Researcher: A loop glutamate stands out on this target, the bacterial SUF system Fe-S cluster assembly protein, because our 87-residue minibinder meets it with both backbone and side chains.

The target sequence is: MTLKDQVIAALKRVYDPEMPVNIYELGLIYGLEVNAEGSVEIRMTLTAPNCPVAGTLPGDVERAARAVPGVSSVKLELTFDPPWSKDRMSEAAKLALGLEDIIPIARLRR

The starting binder, our first template, is: SRARIERALRNKARHLRRARRYAGSPAFPRVAREIRREAARELGADIDRGTLRWLRRARNPISFEILLEILFRKPIRLQLRRLRAAQ

Predicted complex (target, then binder):
């Protein structure tokens, strides 16, 4: 299991307090780089620029990454380009939340 | 029934439009409460209580919209399953 895999596992334990899905499955991590020295670079977003968790969630992400043994430093960039949308959620998260497409009633006529 | 599914889809669309309209407005907390009450009445016993619990806590308009979508989709999915099983 690589150091990057361990960082990903740590991020999967971080939650937006308003969503029943961890932030990694929610699609808030736009980029993750981990080098051989244990330097971690994270690009992340929020579901909206002015959401209530803007002041706390980036810190939670940074602390989760720092807690992984072998990580020496963490640099976190918060970005809203591109803006987050629900299409960024993983397939597993969409299925668990019931957000996959609903068969239109018109098709039931066939 | 088919009519129940169609009505739920119309109600969902109406609530989503209203939530989007007031996103970012000082009125949003009041509008969100109104939407939650209306949705609970409309869905009745079919409502997913877990999702409703999350919806009550959501202050972020985007979180609210996603949870509102979930709130309606779960009962509609169950009704679609029942309709197919009866055929």
């Amino acid at each position: 299991m690589t150091l990057k895999d361990q960082v990903i596992a740590a991020l999967k334990r971080v939650y937006d307090p308003e969503m029943p899905v961890n932030i990694y499955e929610l699609g808030l991590i736009y980029g993750l780089e981990v080098n051989a020295e244990g330097s971690v670079e994270i690009r992340m977003t929020l579901t909206a620029p002015n959401c209530p968790v803007a002041g706390t969630l980036p810190g939670d992400v940074e602390r989760a990454a720092r807690a992984v043994p072998g990580v020496s430093s963490v640099k976190l960039e918060l970005t809203f380009d591109p803006p987050w949308s629900k299409d960024r959620m993983s397939e597993a998260a969409k299925l668990a939340l019931g957000l996959e497409d609903i068969i239109p009633i018109a098709r039931l006529r066939r | 029934s088919r009519a129940r599914i169609e009505r739920a889809l119309r109600n969902k669309a109406r609530h989503l439009r209203r939530a989007r309209r007031y996103a970012g407005s000082p009125a949003f907390p009041r509008v969100a409460r109104e939407i939650r009450r209306e949705a609970a009445r409309e869905l009745g016993a079919d409502i997913d209580r877990g999702t409703l619990r999350w919806l009550r806590r959501a202050r972020n308009p985007i979180s609210f919209e996603i949870l509102l979508e979930i709130l309606f989709r779960k009962p509609i999915r169950l009704q679609l399953r029942r309709l197919r099983a009866a055929q």

Modeller: That is target E18. Every structure and binding change here is a computed prediction, with nothing measured.

Researcher: In helix 1, binder R2 rests on target I105, near the like charge of R109. What does R2L do?

Modeller: Computed binding is about the same, so the template stays. The leucine lies against target L108 and R109, and binder E6 gains a salt bridge to R109, without evident benefit.

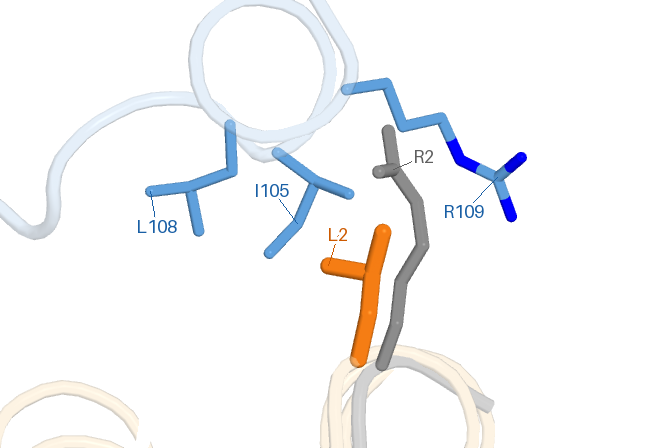
R2L beside target I105, L108 and R109, with the old side chain gray, the new one orange and the target's residues blue. Throughout, dashed lines are the polar contacts of just the one model drawn; the discussion ignores those that don't recur across predictions.

Researcher: What about R2I with S63N? Binder S63, in helix 4, touches and hydrogen-bonds to target E18.

Modeller: This design scores far above the template and replaces it. I2 contacts target L108 and R109, while N63 hydrogen-bonds to D16, E18 and T47 and touches M19. Elsewhere, binder E6 pairs with target R109, R57 bonds to the P17 backbone and L67 meets M19, though I62 leaves T47. The amide's wider network is the likelier cause, but this pair alone cannot establish that.

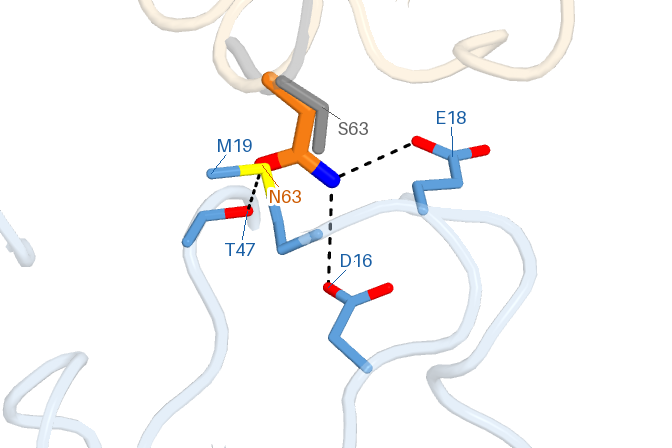
S63N with target D16, E18, M19 and T47.

Researcher: And N63A, replacing the asparagine bonded to target D16, E18 and T47?

Modeller: Computed binding goes down sharply, and N63 stays. No reliable bound arrangement emerges. Alanine has no side-chain donor or acceptor, which suggests those polar links help seat the binder.

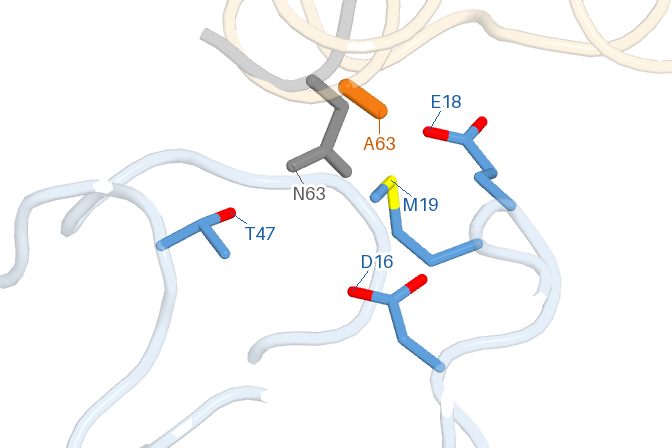
N63A with target D16, E18, M19 and T47.

Researcher: Binder L80, late in helix 4, leans on target L108. How does L80F fare?

Modeller: It scores level with the template, which keeps L80. Phenylalanine reaches target I103 as well as L108, but the extra nonpolar contact appears to add little.

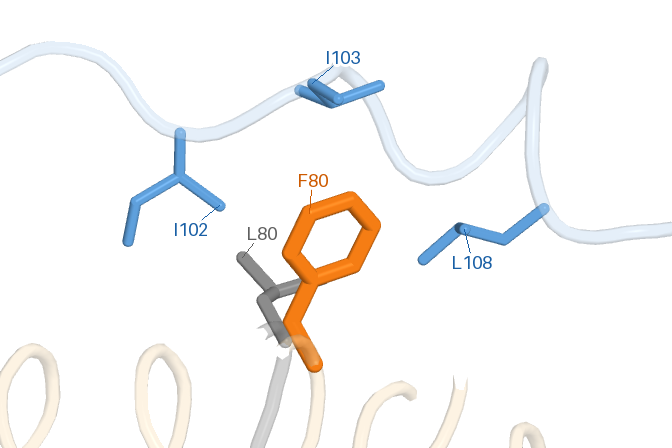
L80F near target I102, I103 and L108.

Researcher: A turn further on, binder R84 lies against target I103. What about R84L?

Modeller: The predicted effect is neutral, and R84 remains. Leucine finds no consistent partner, so the contact with I103 seems dispensable.

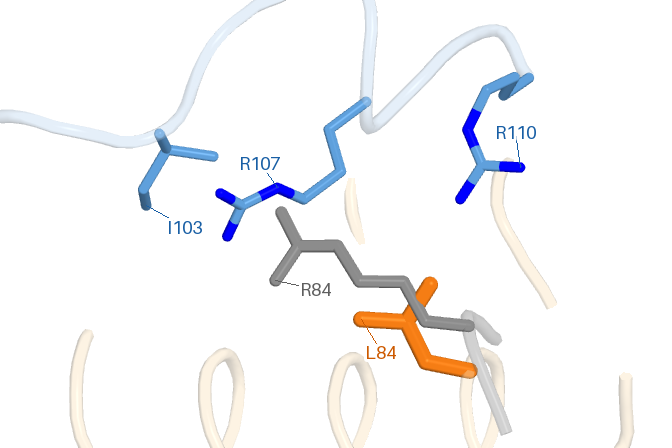
R84L with target I103, R107 and R110.

Researcher: Binder I2 sits against target L108 and R109. What happens with I2R?

Modeller: Computed binding hardly moves, so I2 stays. Arginine hydrogen-bonds to the target L108 backbone. This design is the starting binder plus S63N alone, which isolates that substitution as the source of the earlier gain.

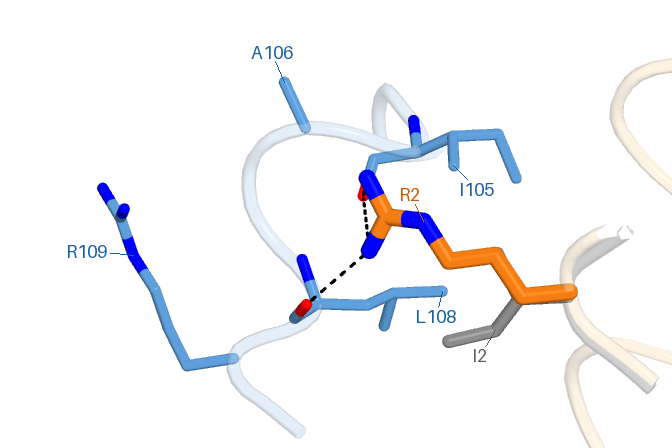
I2R beside target I105, A106, L108 and R109.

Researcher: How about A58H with R77Y? Binder A58, in the loop before helix 4, grazes target E18. Binder R77, in that helix, touches G98 and forms a salt bridge with E100.

Modeller: Together they score far below the template, and neither is kept. The binder cannot be placed with confidence. Crowding in the loop or loss of the charge pair could be responsible.

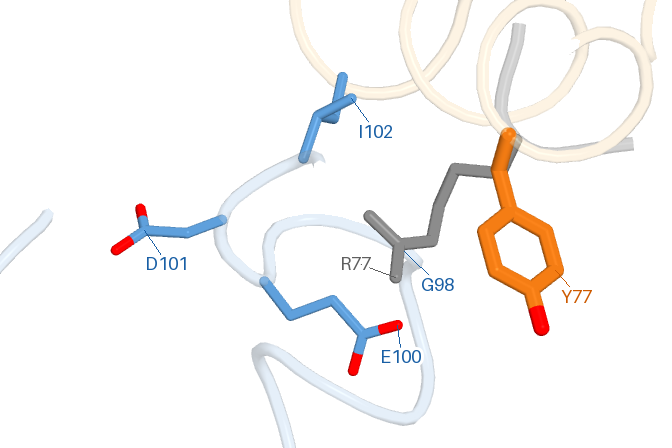
R77Y with target G98, E100, D101 and I102.

Researcher: And A58Q alone, where alanine just brushes target E18?

Modeller: The predicted effect is strongly negative, so A58 stays. Glutamine lies against E18 and hydrogen-bonds to its backbone, but added contacts do not explain a loss. Perhaps a longer side chain disturbs how the loops meet.

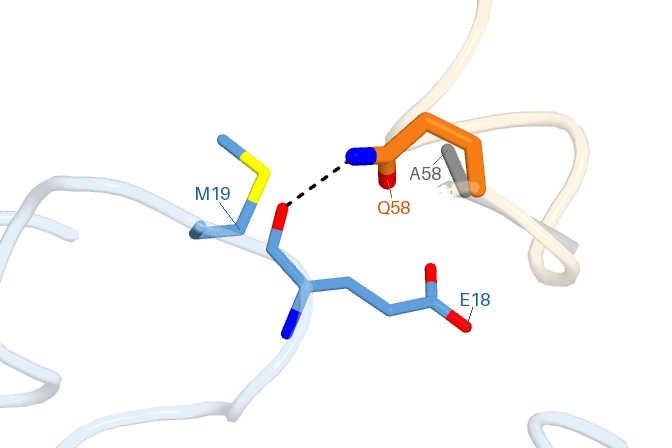
A58Q beside target E18 and M19.

Researcher: In the same loop, binder N60 makes a backbone hydrogen bond with target E18, bonds to T47 and touches C51. What does N60I give?

Modeller: It is expected to hurt badly and is dropped. Isoleucine only skims target P52. Binder I62 also loses target W84, N63 its bond to D16, and L67 its contact with M19. The asparagine probably positions the start of helix 4 in a way a branched, nonpolar residue cannot.

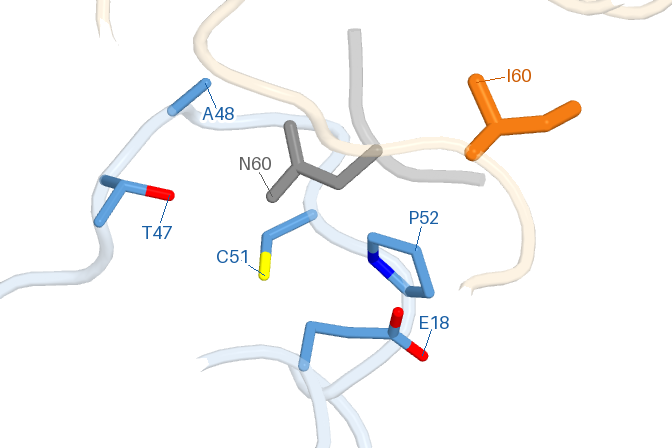
N60I among target E18, T47, A48, C51 and P52.

Researcher: In helix 4, binder R73 bonds to the backbone of target L99 and E100 and lies against L99 and I102. What about R73N?

Modeller: Computed binding goes up, making this the template. Asparagine bonds to the target G98 backbone and still touches I102, while binder E69 gains a salt bridge to target K86. A shorter polar side chain may fit this loop more comfortably, and removing arginine may free E69 to pair across the interface.

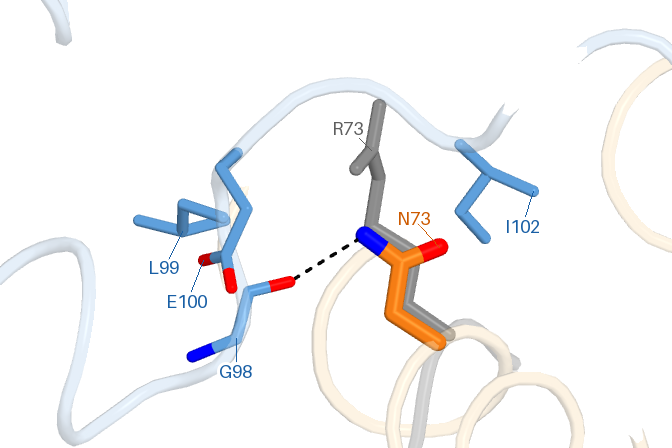
R73N with target G98, L99, E100 and I102.

Researcher: Back at binder A58, with its glancing contact to target E18, how does A58L do?

Modeller: It scores far below the template and is set aside. Leucine presses on E18 and binder W54 gains a bond to that residue's backbone, but binder R57 loses its bond to target P17, and L67 leaves P20. Since polar glutamine and nonpolar leucine both fare poorly, size is the likely problem.

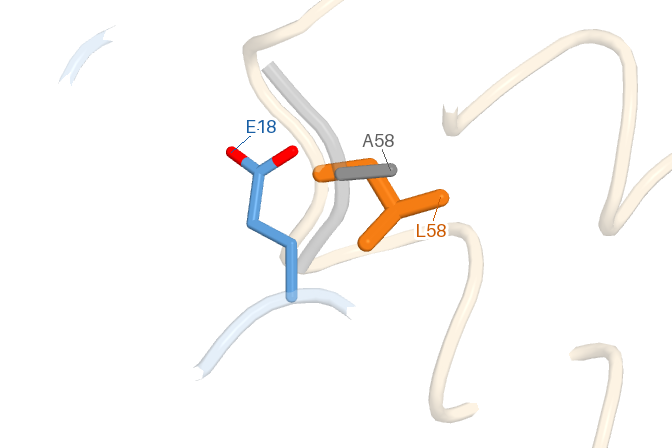
A58L beside target E18.

Researcher: In this template, binder I2 contacts target R109. What does I2R do here?

Modeller: It is expected to make no real difference, and I2 remains. Arginine only brushes target L108 and R110, and binder R77 loses its salt bridge to target E100. Position 2 seems tolerant, and that bridge may not be essential.

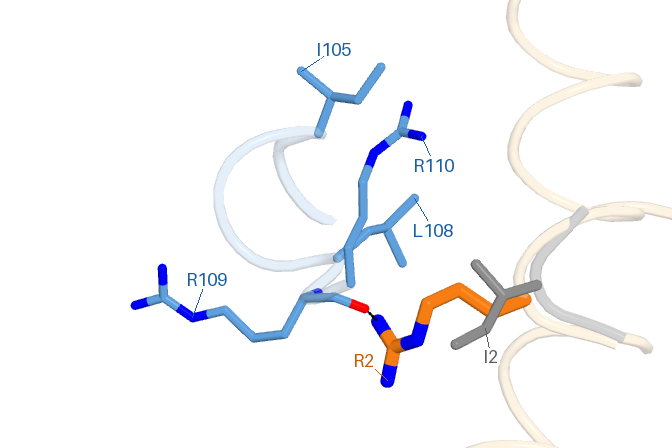
I2R near target I105, L108, R109 and R110.

Researcher: What about I66Y with R77L? In helix 4, binder I66 nestles against target M19, W84 and L99. Binder R77 touches I102 and holds E100 by a salt bridge and a bond to its backbone.

Modeller: The predicted effect is negative, so the template stands. Tyrosine contacts target W84 and K86 but leaves M19 and L99. Leucine touches G98 and E100 without the polar links, and binder N73 settles against G98. Poorer nonpolar fit or the lost polar links could explain it, as neither substitution is isolated.

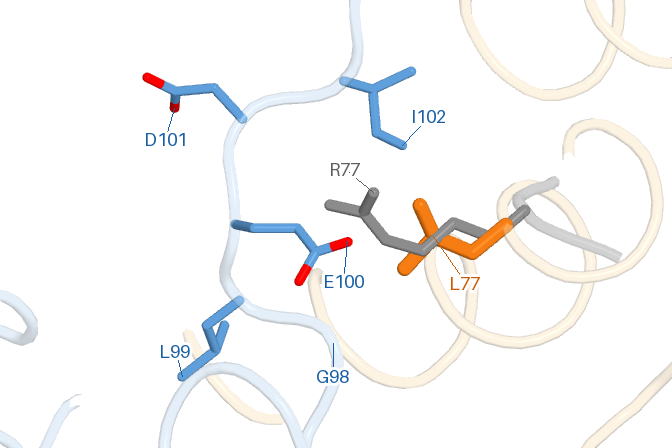
R77L with target G98, L99, E100, D101 and I102.

Researcher: Binder I70, midway along helix 4, rests on target L97 and L99. And I70S?

Modeller: That is expected to help, and the design becomes the template. Serine still touches L97 and now hydrogen-bonds to its backbone, though binder N63 no longer lies as closely against target E18. A small hydroxyl plausibly satisfies a backbone group that isoleucine could only cover.

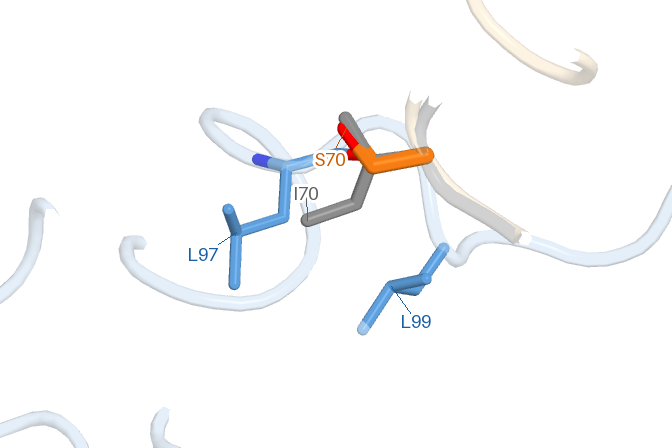
I70S beside target L97 and L99.

Researcher: In helix 1, binder E6 touches target I105 and pairs with the charge of R109. How does E6H compare?

Modeller: It scores alongside the template, so E6 stays. Histidine contacts target I105, L108 and R110, while the salt bridge goes and binder L80 loses L108. Either these changes offset one another or this region contributes little.

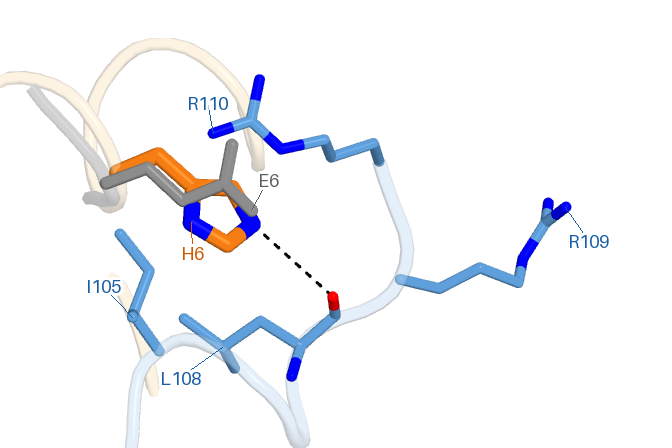
E6H with target I105, L108, R109 and R110.

Researcher: Binder R84 now only grazes target I103. What comes of R84A?

Modeller: Computed binding holds steady, and the template is unchanged. Like leucine, alanine makes no lasting contact, suggesting that this position lies beyond the useful interface.

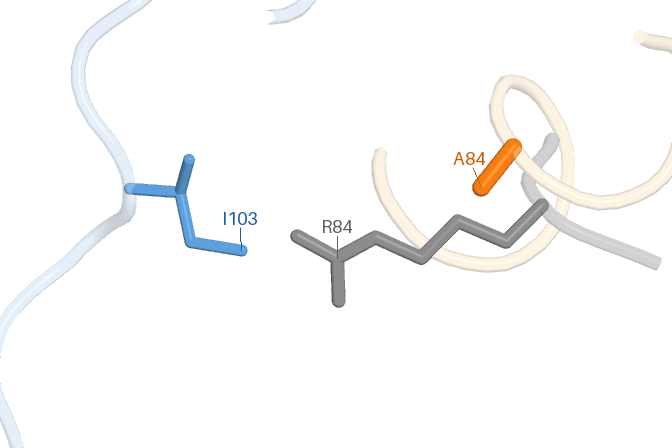
R84A near target I103.

Researcher: And L67H with E69F, both in helix 4? Binder L67 covers target M19 and P20, while binder E69 bridges to K86 and touches L99.

Modeller: The predicted effect is about nil, and neither is carried forward. Histidine keeps leucine's contacts and bonds to the target E18 backbone, while phenylalanine keeps L99 but gives up the bridge. Nearby contacts shift, with binder N73 bonding to the target E100 backbone in place of R77, for example. A gain from one substitution could mask a loss from the other.

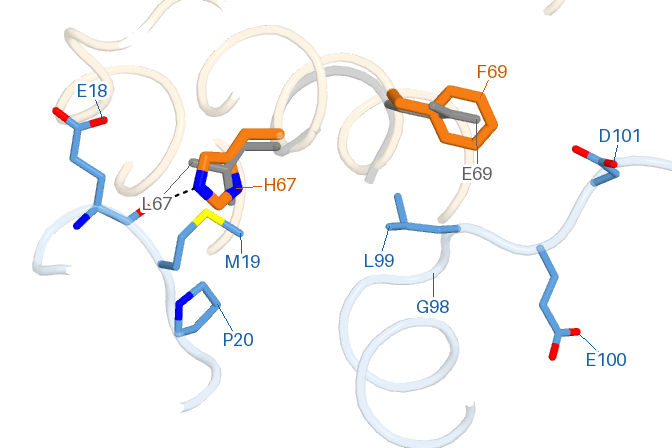
L67H and E69F with target E18, M19, P20, L99 and E100.

Researcher: What about L9Y with I76L? Binder L9, in helix 1, contacts target I102 and I105, and binder I76, in helix 4, also meets I102.

Modeller: The design scores about even with the template, which stays. Both positions retain their contacts, and tyrosine adds a hydrogen bond to the target I103 backbone. This nonpolar patch appears to accept different shapes.

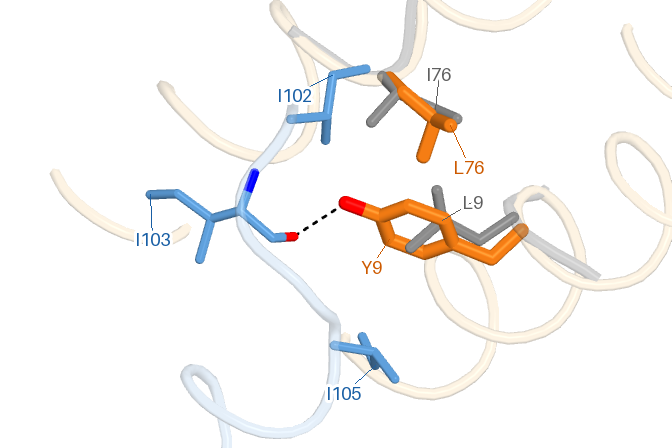
L9Y and I76L beside target I102, I103 and I105.

Researcher: Which design is best overall?

Modeller: The one carrying R2I, S63N, I70S and R73N, whose predicted binding is far above the start's, with a confidently modelled interface.

Its sequence is: SIARIERALRNKARHLRRARRYAGSPAFPRVAREIRREAARELGADIDRGTLRWLRRARNPINFEILLESLFNKPIRLQLRRLRAAQ

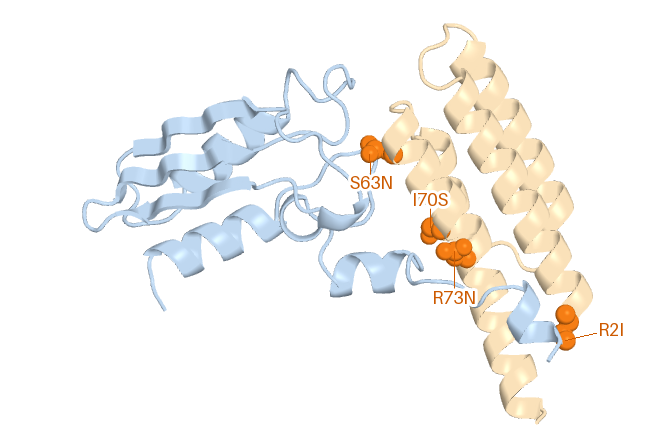
The final complex, with the target pale blue, the binder pale orange and side chains that differ from the start as orange spheres.

Researcher: So what does this target want from a binder?

Modeller: The predictions chiefly favor a close polar fit around target D16, E18 and T47, with asparagines at binder positions 60 and 63 and a small alanine at 58. Beside these, binder W54, I62, I66 and L67 cover target M19, P20 and W84, though their individual contributions are unresolved. Along the backbone of target L97 and G98, short hydrogen-bonding side chains are favored: serine at binder position 70 and asparagine at 73.

Binder positions 2, 6, 80 and 84 appear tolerant. Keeping I66 and R77 is prudent, since replacing them together lowers computed binding. Above all, the predictions favor avoiding bulk at 58 and nonpolar replacements for the asparagines at 60 and 63.